# Shaping a nanobody against an ankyrin repeat protein

The target is an ankyrin repeat domain-containing protein from Enterobacterales, and the sequence used may be just one domain of it.

Target sequence: MFMKYTLLQIKDAEMGKDIFECETEADCIKNKYDINKVDQWGRNALFHSDLEKSKWLVKHGINFNLLDNDLMNVLMNIPSNHIDKAQFLIDIGIDLKIFKNNPDKLNNMRSKPVKNLVLNYLNECIKL

The binder is a 112-residue nanobody (VHH), numbered sequentially along its chain rather than by an antibody scheme.

Starting sequence: EVQLVESGGGLVQAGGSLRLSCVASGIISKMPVAAWYRQPPGNERDWVATILISEPSEADSVKGRFTVSRDNAKNTLYLQMNSLEPEDTATYYCWDNFNRIWGQGTLVTVSS

Modelled complex:
């Protein structure tokens, strides 16, 4: 299943929208969507958002360390053309212990450029 | 274990100022994402301000009156509150997004 939408909405706030479909920060604040909502794969909106939306989701307290139902973090699902989102998450301190404790999870990364970004950062931290 | 301790709350007259502090204990010398929330009596906890790395953002209801800032050397998050209004009365909480922990809160009461 490649679509990460939940097809069932427990409660619609307005016009069938939720945090996954919210396109602007102002709309999210106005409608008070549940930022902690997860879809059927255990993923919050951060898993499905571009960089701009990711920034305001984090500003408003989304769990950027959430693991999905397969125990995968958001970095592992980032495609190669969104490496700026991966860099942002590293800059805000996303938890990388999942990779230190389970090196095999690096082989599950969707994007080799993102994998290399994570490896480079981990090597810098080890030198400290 | 990381703990957050807020201080600086109290009773203040409308138009006054307070500065809240949130000191993080333990090993969190870097708090790239930290925030202030408030819970008015009988209401839900509302977002007040976030500092994202070095970029502050404040809720529209407090913009221009409240300023969030951080001193990374002291592991301390601040909320400068000016031109206080009775509707600012609430318990103010510090939030560390990485650890997903709240402080105990500090009560601010603004009298008219």
């Amino acid at each position: 299943m490649f679509m990460k939408y939940t097809l069932l909405q427990i409660k619609d706030a307005e016009m069938g929208k939720d945090i996954f479909e919210c396109e602007t920060e102002a709309d999210c604040i106005k409608n008070k969507y549940d930022i902690n909502k997860v879809d059927q794969w255990g993923r919050n909106a951060l898993f499905h958002s571009d960089l701009e939306k990711s920034k305001w989701l984090v500003k408003h307290g989304i769990n950027f360390n959430l693991l999905d139902n397969d125990l995968m973090n958001v970095l592992m699902n980032i495609p190669s053309n969104h490496i700026d989102k991966a860099q942002f998450l590293i800059d805000i301190g996303i938890d990388l212990k999942i990779f230190k404790n389970n090196p095999d999870k690096l082989n599950n990364m969707r994007s080799k450029p993102v994998k290399n970004l994570v490896l480079n950062y981990l090597n810098e931290c080890i030198k400290l | 274990e990381v703990q957050l301790v807020e201080s600086g709350g109290g009773l203040v007259q409308a138009g006054g100022s307070l500065r809240l502090s949130c000191v993080a204990s333990g090993i969190i010398s870097k708090m790239p994402v930290a925030a202030w929330y408030r819970q008015p009596p009988g209401n839900e906890r509302d977002w007040v301000a976030t500092i994202l790395i070095s970029e502050p953002s404040e809720a529209d209801s407090v913009k221009g009156r409240f300023t969030v800032s951080r001193d990374n050397a002291k592991n301390t998050l601040y909320l400068q509150m000016n031109s206080l209004e009775p509707e600012d009365t609430a318990t103010y909480y510090c939030w560390d997004n990485f650890n997903r922990i709240w402080g105990q809160g500090t009560l601010v009461t603004v009298s008219s």

The target site centres on the helical residues Lys55, Val58, Lys59 and His60, the following loop from Gly61 to Asn65, and a neighbouring patch of Phe88, Asp91, Ile92 and Gly93. It offers both nonpolar side chains and exposed backbone.

All structures here are predicted, and every verdict on binding is computed from them, not measured. Each design is compared with the parent, the best design up to that point.

## 1. L52I+I53Y

With L52I+I53Y in CDR2, predicted affinity is about the same. Leu52 rests against the target's Phe88, whereas Ile52 only grazes Lys55, Val58, Lys59 and Ile92. Tyr53 keeps the contacts of Ile53 with target Asp91 and Ile92 and adds a hydrogen bond to the Asp91 backbone. Gain and loss may cancel, and the parent stays.

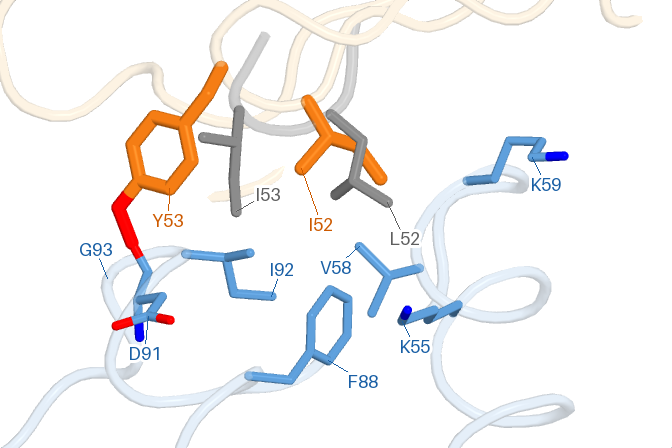
L52I+I53Y near target Lys59, Phe88, Asp91 and Ile92, with old side chains gray, new ones orange and target residues blue. Here and below, any dashes link polar atoms that lie close in one sampled model; the description keeps to bonds found in a majority of the models.

## 2. V33Y+R100K

V33Y+R100K makes the modelled interface deteriorate sharply, and no reliable pose emerges. In the parent, Val33 of CDR1 sits among the target's nonpolar Val58, Phe64 and Ile92, while Arg100 of CDR3 hydrogen-bonds to the backbone of target Gly61 and Ile62. Tyrosine may be too large, or lysine may poorly replace arginine's several donor groups. The pair cannot separate these explanations.

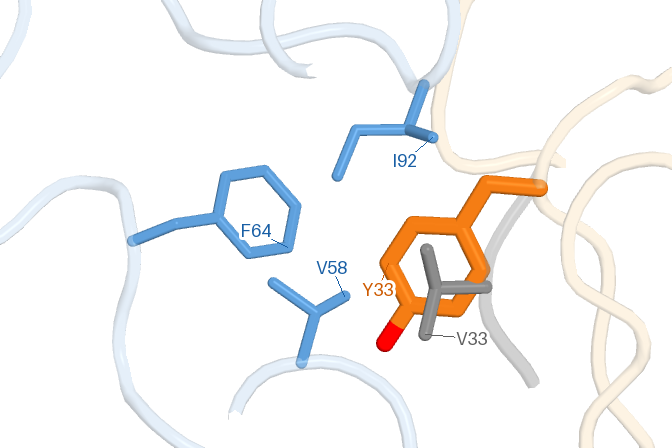
V33Y with target Val58, Phe64 and Ile92.

## 3. N97G+R100K

Predicted affinity is far lower for N97G+R100K, which also lacks a dependable pose. The parent's Asn97, in CDR3, hydrogen-bonds to the backbone of target Val58 and Ile62 and lies against Gly61 and Phe64. Glycine has no side chain to do this, and Arg100's hold on the same loop is altered too. R100K is shared with design 2, which makes it suspect without isolating it.

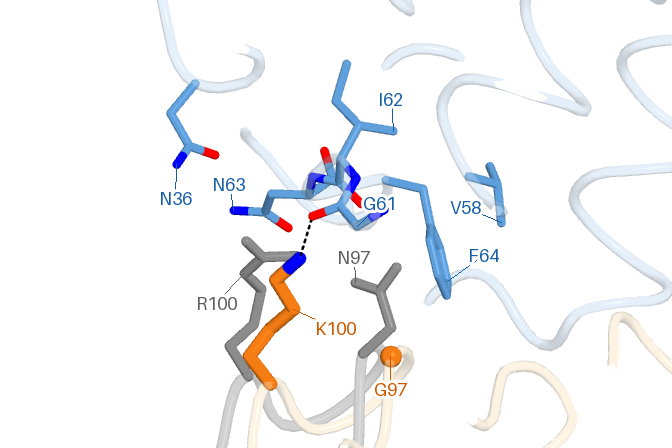
N97G+R100K beside target Val58, Gly61, Ile62 and Phe64.

## 4. I53L+N97L

The modelled interface deteriorates greatly with I53L+N97L, and the binder cannot be placed with confidence. Leu53 is a conservative replacement for the isoleucine facing target Asp91 and Ile92. Leu97 is about the size of asparagine but lacks the amide that bonds to the target backbone. Chemistry points to position 97, though both changed together.

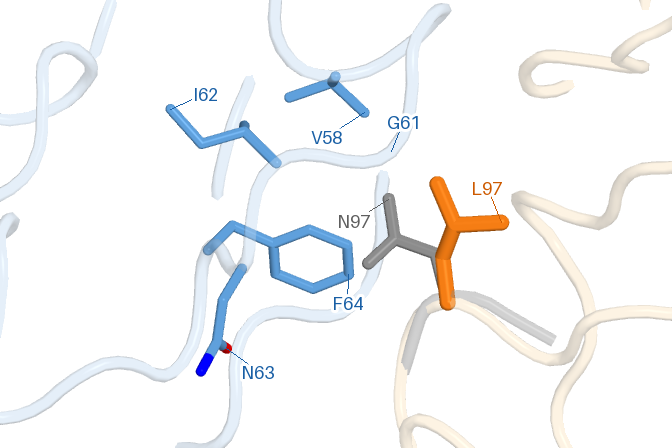
N97L with target Val58, Gly61, Ile62 and Phe64.

## 5. M31R

M31R, in CDR1, gives much higher predicted affinity and becomes the parent. Neither methionine nor arginine makes a consistent contact with the target, so the contacts do not explain the gain. An effect on loop shape or on longer-range electrostatics is possible, but unproven.

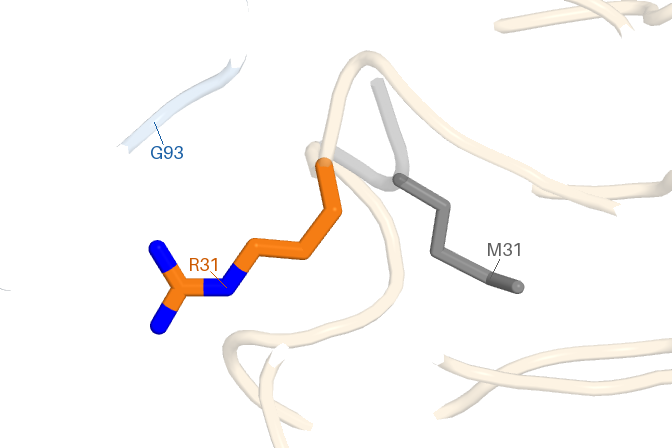
M31R and target Gly93.

## 6. L52I+F98S

The modelled interface improves with L52I+F98S. In this parent, Leu52 touches target Lys55, Val58 and Phe88, whereas Ile52 leans on Lys59. Phe98, in CDR3, lies against target Phe64, Gly93 and Asp95, with a backbone hydrogen bond to Asn65, but Ser98 merely brushes Phe64, Asn65 and Ile92.

The binder's Val33 gains contact with target Phe64, so removing the ring may let the surfaces settle differently. Neither mutation can take the credit alone, and both are carried forward.

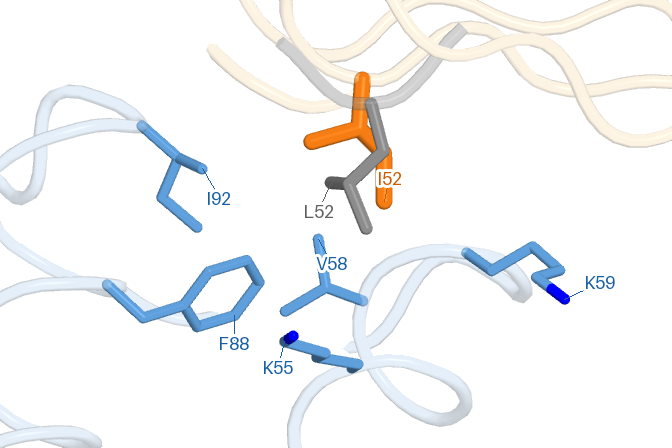
L52I among target Lys55, Val58, Lys59 and Phe88.

## 7. T50G+S98D

For T50G+S98D, predicted affinity is much lower. Thr50, in CDR2, lies against target Lys59 and hydrogen-bonds to its backbone. Gly50 does neither, and Asp98 loses even serine's light contacts. The binder's Trp47 picks up a bond to the Lys59 backbone, but Val33 loses target Phe64 and Asn97 loses its bond to Ile62. The loosening thus spreads beyond the mutated positions, and either could be responsible.

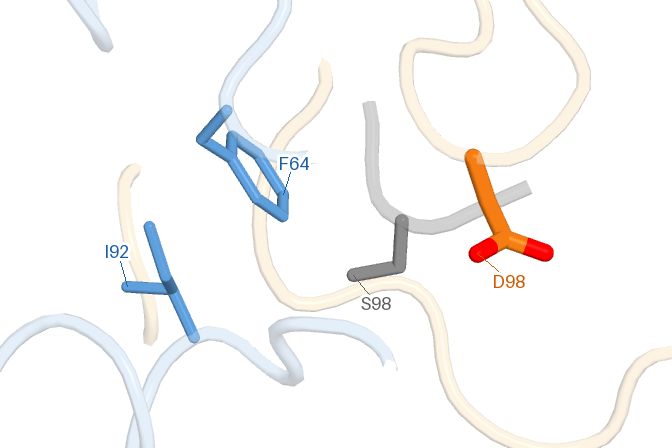
S98D near target Phe64 and Ile92.

## 8. P32N+S98N

Predicted affinity is higher with P32N+S98N, which becomes the parent. Pro32, in CDR1, simply rests on target Ile92. Asn32 keeps that contact and hydrogen-bonds to the backbone of Asp91 and Ile92. Asn98 replaces serine's faint touch with packing against target Phe64 and a bond to the Ile92 backbone.

Carbonyls at the end of a helix often lack partners, and amide side chains can supply them. That plausibly explains the gain, though each asparagine's share is unknown.

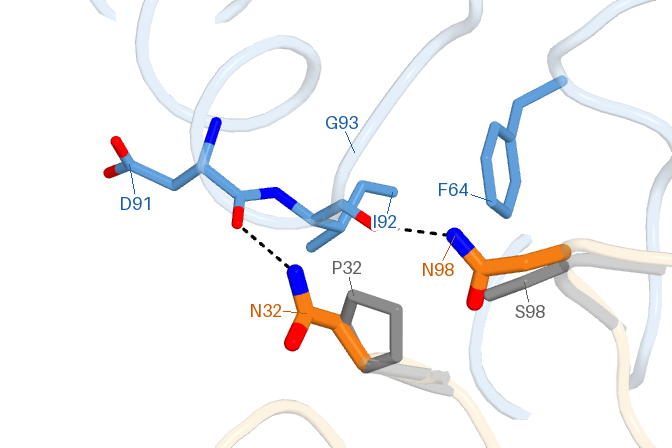
P32N+S98N with target Phe64, Asp91, Ile92 and Gly93.

## 9. I53M

I53M leaves the modelled interface essentially unchanged in quality. Ile53 touches target Asp91 and Ile92, while the flexible methionine keeps only Asp91. The position seems not to need an exact fit, and the parent is retained.

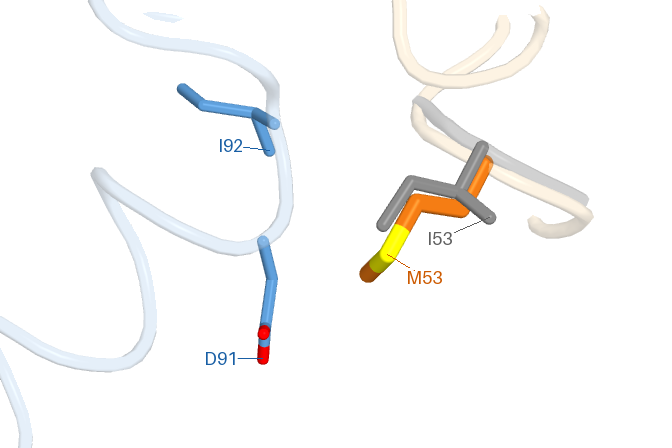
I53M beside target Asp91 and Ile92.

## 10. I52F

With I52F, the modelled interface deteriorates. Ile52 now sits against target Val58 and Lys59, and phenylalanine trades Val58 for Phe88. The binder's Arg31 gains contacts with target Asp91, Ile92 and Tyr121, but Asn32 loses its bond to the Asp91 backbone and its packing against Ile92. The larger ring appears to shift CDR1, and the new contacts do not make up for the old.

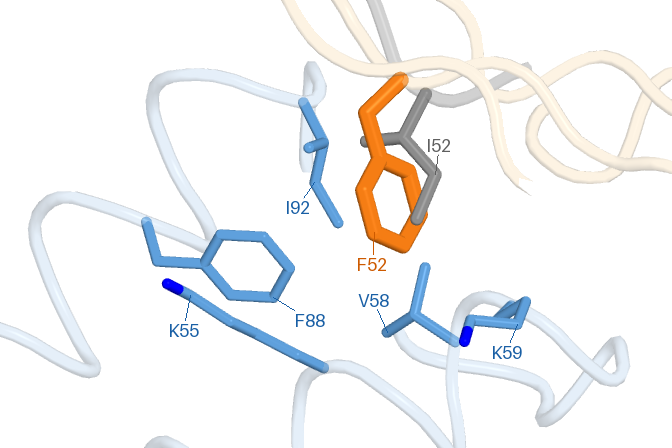
I52F among target Val58, Lys59, Phe88 and Ile92.

## 11. T50W

T50W brings far lower predicted affinity, with no trustworthy pose. Threonine is small enough to lie against target Lys59 while bonding to its backbone. A bulky indole probably cannot fit there or reproduce that bond. Glycine in design 7 also loses the bond, consistent with a need for a small polar side chain.

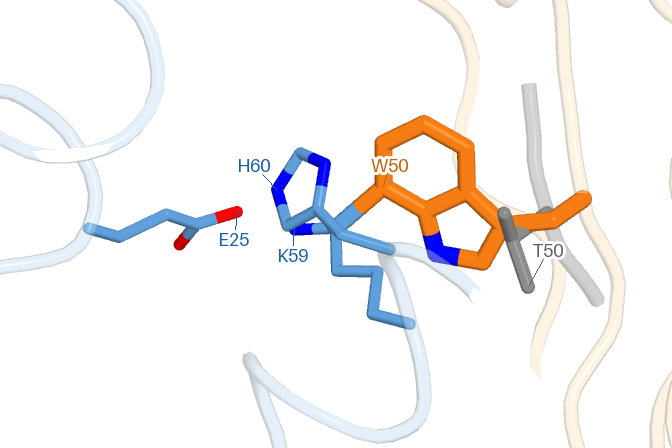
T50W near target Lys59 and His60.

## 12. I52G+I53L

The modelled interface deteriorates severely with I52G+I53L. Gly52 gives up target Val58 and Lys59 and only skims Ile92. Leu53 leaves Asp91 and Ile92 for Lys59 and Phe88, as though CDR2 slides toward the vacated space. A new bond from the binder's Asn98 to the backbone of target Gly93 does not compensate. The missing side chain at 52 is the likelier cause.

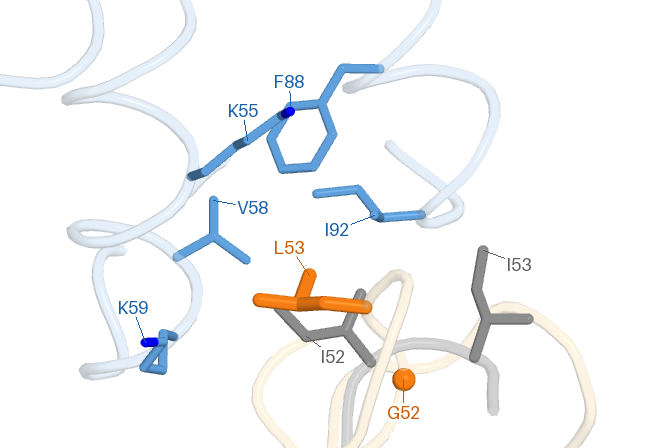
I52G+I53L with target Val58, Lys59, Phe88 and Ile92, the old binder laid onto the new pose.

## 13. S57A+R100W

Predicted affinity is lower for S57A+R100W. In CDR2, Ala57 touches target Lys59 just as serine does. Trp100 lies against target Ile62 and Asn63, but arginine's hydrogen bonds to the Gly61 and Ile62 backbone disappear. The visible loss is at position 100, suggesting that packing cannot replace those bonds.

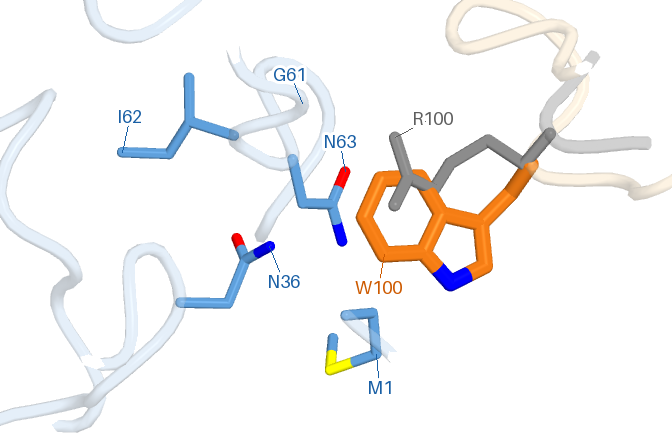
R100W beside target Gly61, Ile62 and Asn63.

## 14. S57R+R100I

S57R+R100I makes the modelled interface deteriorate drastically, leaving no credible pose. Arg57 would bring a positive charge close to target Lys59, and Ile100 has no side-chain donor for the Gly61 and Ile62 backbone. Either could account for the result.

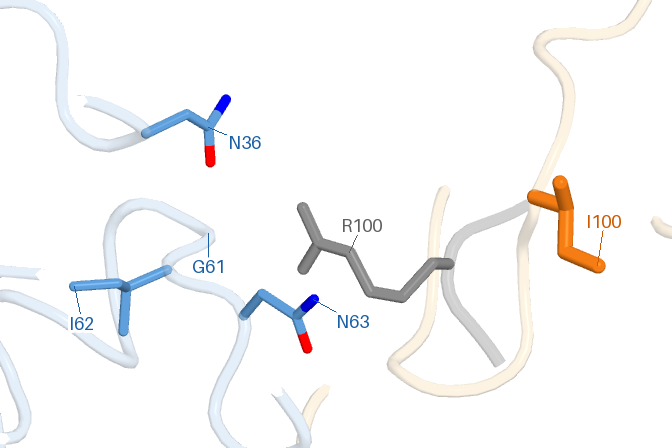
R100I near target Gly61, Ile62 and Asn63, the variant laid onto the earlier design's pose.

## 15. A34M+I53L

With A34M+I53L, predicted affinity hardly moves. Position 34, in CDR1, has no lasting target contact as either alanine or methionine. Leu53 keeps target Asp91 and lets go of Ile92, much as methionine does in design 9. Neither mutation is kept.

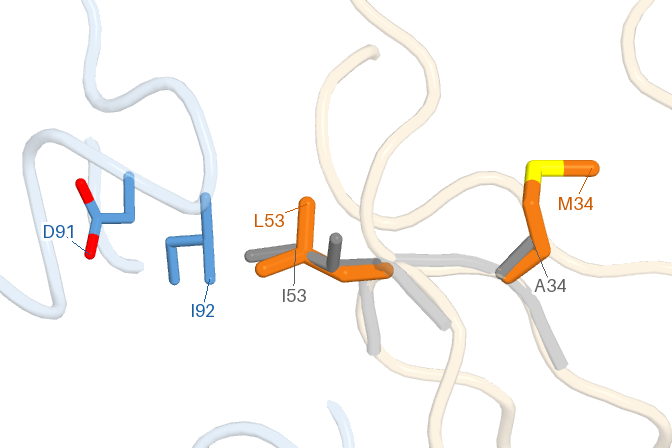
A34M+I53L with target Asp91 and Ile92.

## 16. I53L

I53L alone leaves predicted affinity about level, so the parent stays. Leucine touches target Asp91 and Ile92 just as isoleucine does. This control points to I52G as the source of the loss in design 12. It also supports blaming N97L in design 4, although that design has an earlier parent.

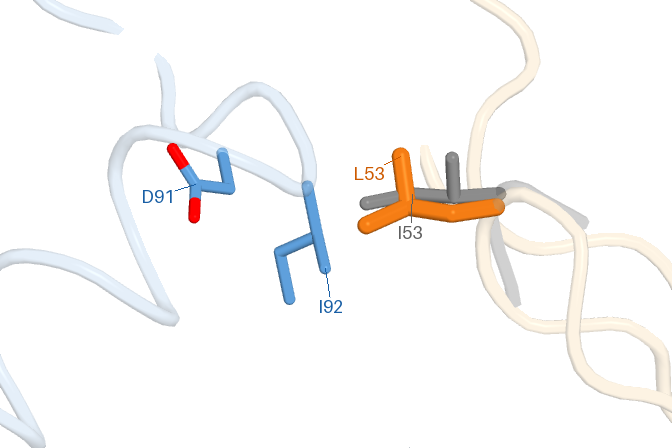
I53L against target Asp91 and Ile92.

## 17. I53A+N97D

The modelled interface deteriorates with I53A+N97D. Alanine no longer reaches target Asp91 or Ile92. Asp97 still lies against target Gly61 and Phe64 but loses the hydrogen bond to the Ile62 backbone. Aspartate has asparagine's shape, yet its carboxylate cannot donate to a carbonyl. Both losses may contribute.

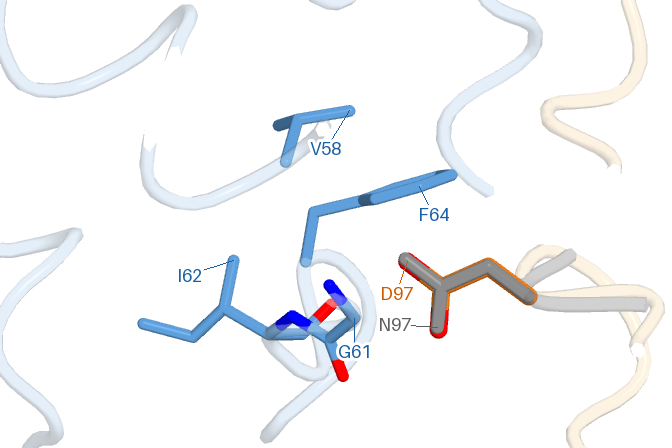
N97D with target Gly61, Ile62 and Phe64.

## 18. S57D

For S57D, predicted affinity is practically unchanged. Aspartate keeps serine's contact with target Lys59 and adds a salt bridge to it, but also comes close to the target's negatively charged Glu25. Attraction and repulsion may offset each other, and the mutation is not carried forward.

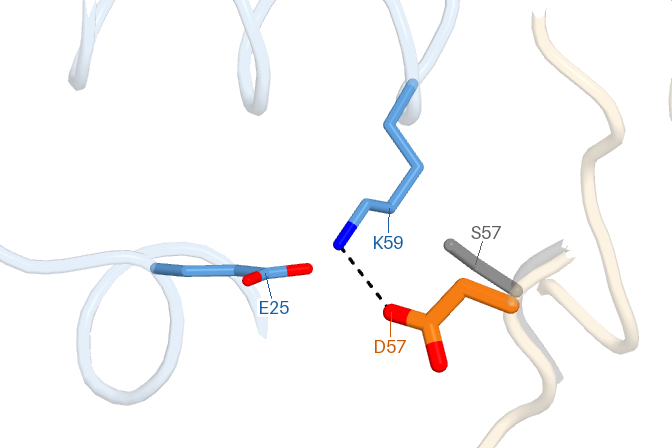
S57D with target Glu25 and Lys59.

## The resulting binder

The best overall is design 8, which differs from the start by M31R+P32N+L52I+F98N. Its predicted affinity is far higher than that of the starting design, and its interface is modelled with confidence.

Final sequence: EVQLVESGGGLVQAGGSLRLSCVASGIISKRNVAAWYRQPPGNERDWVATIIISEPSEADSVKGRFTVSRDNAKNTLYLQMNSLEPEDTATYYCWDNNNRIWGQGTLVTVSS

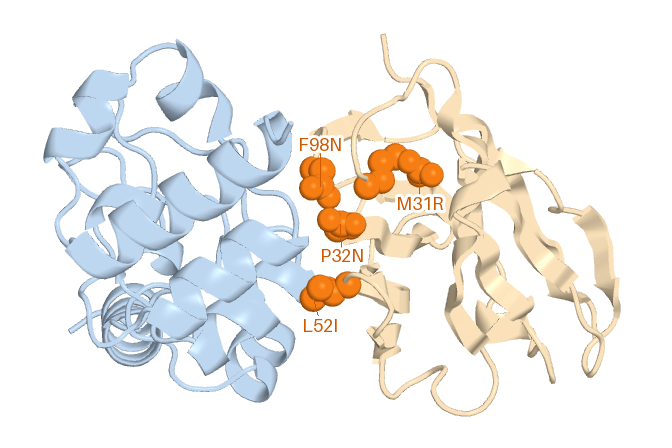
The final complex, with the target pale blue, the binder pale orange and side chains that differ from the start as orange spheres.

## What this target wants

The predictions favor hydrogen bonds to the target's exposed backbone. On the binder, Asn97 and Arg100 hold the Gly61–Ile62 loop, Asn32 and Asn98 hold the Asp91–Ile92 stretch, and Thr50 holds Lys59. Every design replacing Asn97 or Arg100 fares worse, although each carries a second mutation.

Between these polar anchors, the models favor compact nonpolar side chains. The binder's Val33 meets target Val58, Phe64 and Ile92, and its Ile52 meets Val58 and Lys59. From the framework, Trp47 covers target Lys59 and His60, and Glu44 forms a salt bridge with target Lys32, though neither is varied here. Arginine is favored over methionine at binder position 31 for reasons the contacts do not reveal.

Binder position 53 accepts isoleucine, leucine or methionine, and position 57 accepts serine or aspartate. The predictions argue against tryptophan at 50, phenylalanine or glycine at 52 and, less certainly, tyrosine at 33. They also caution against giving up a hydrogen bond to the target backbone in exchange for more bulk.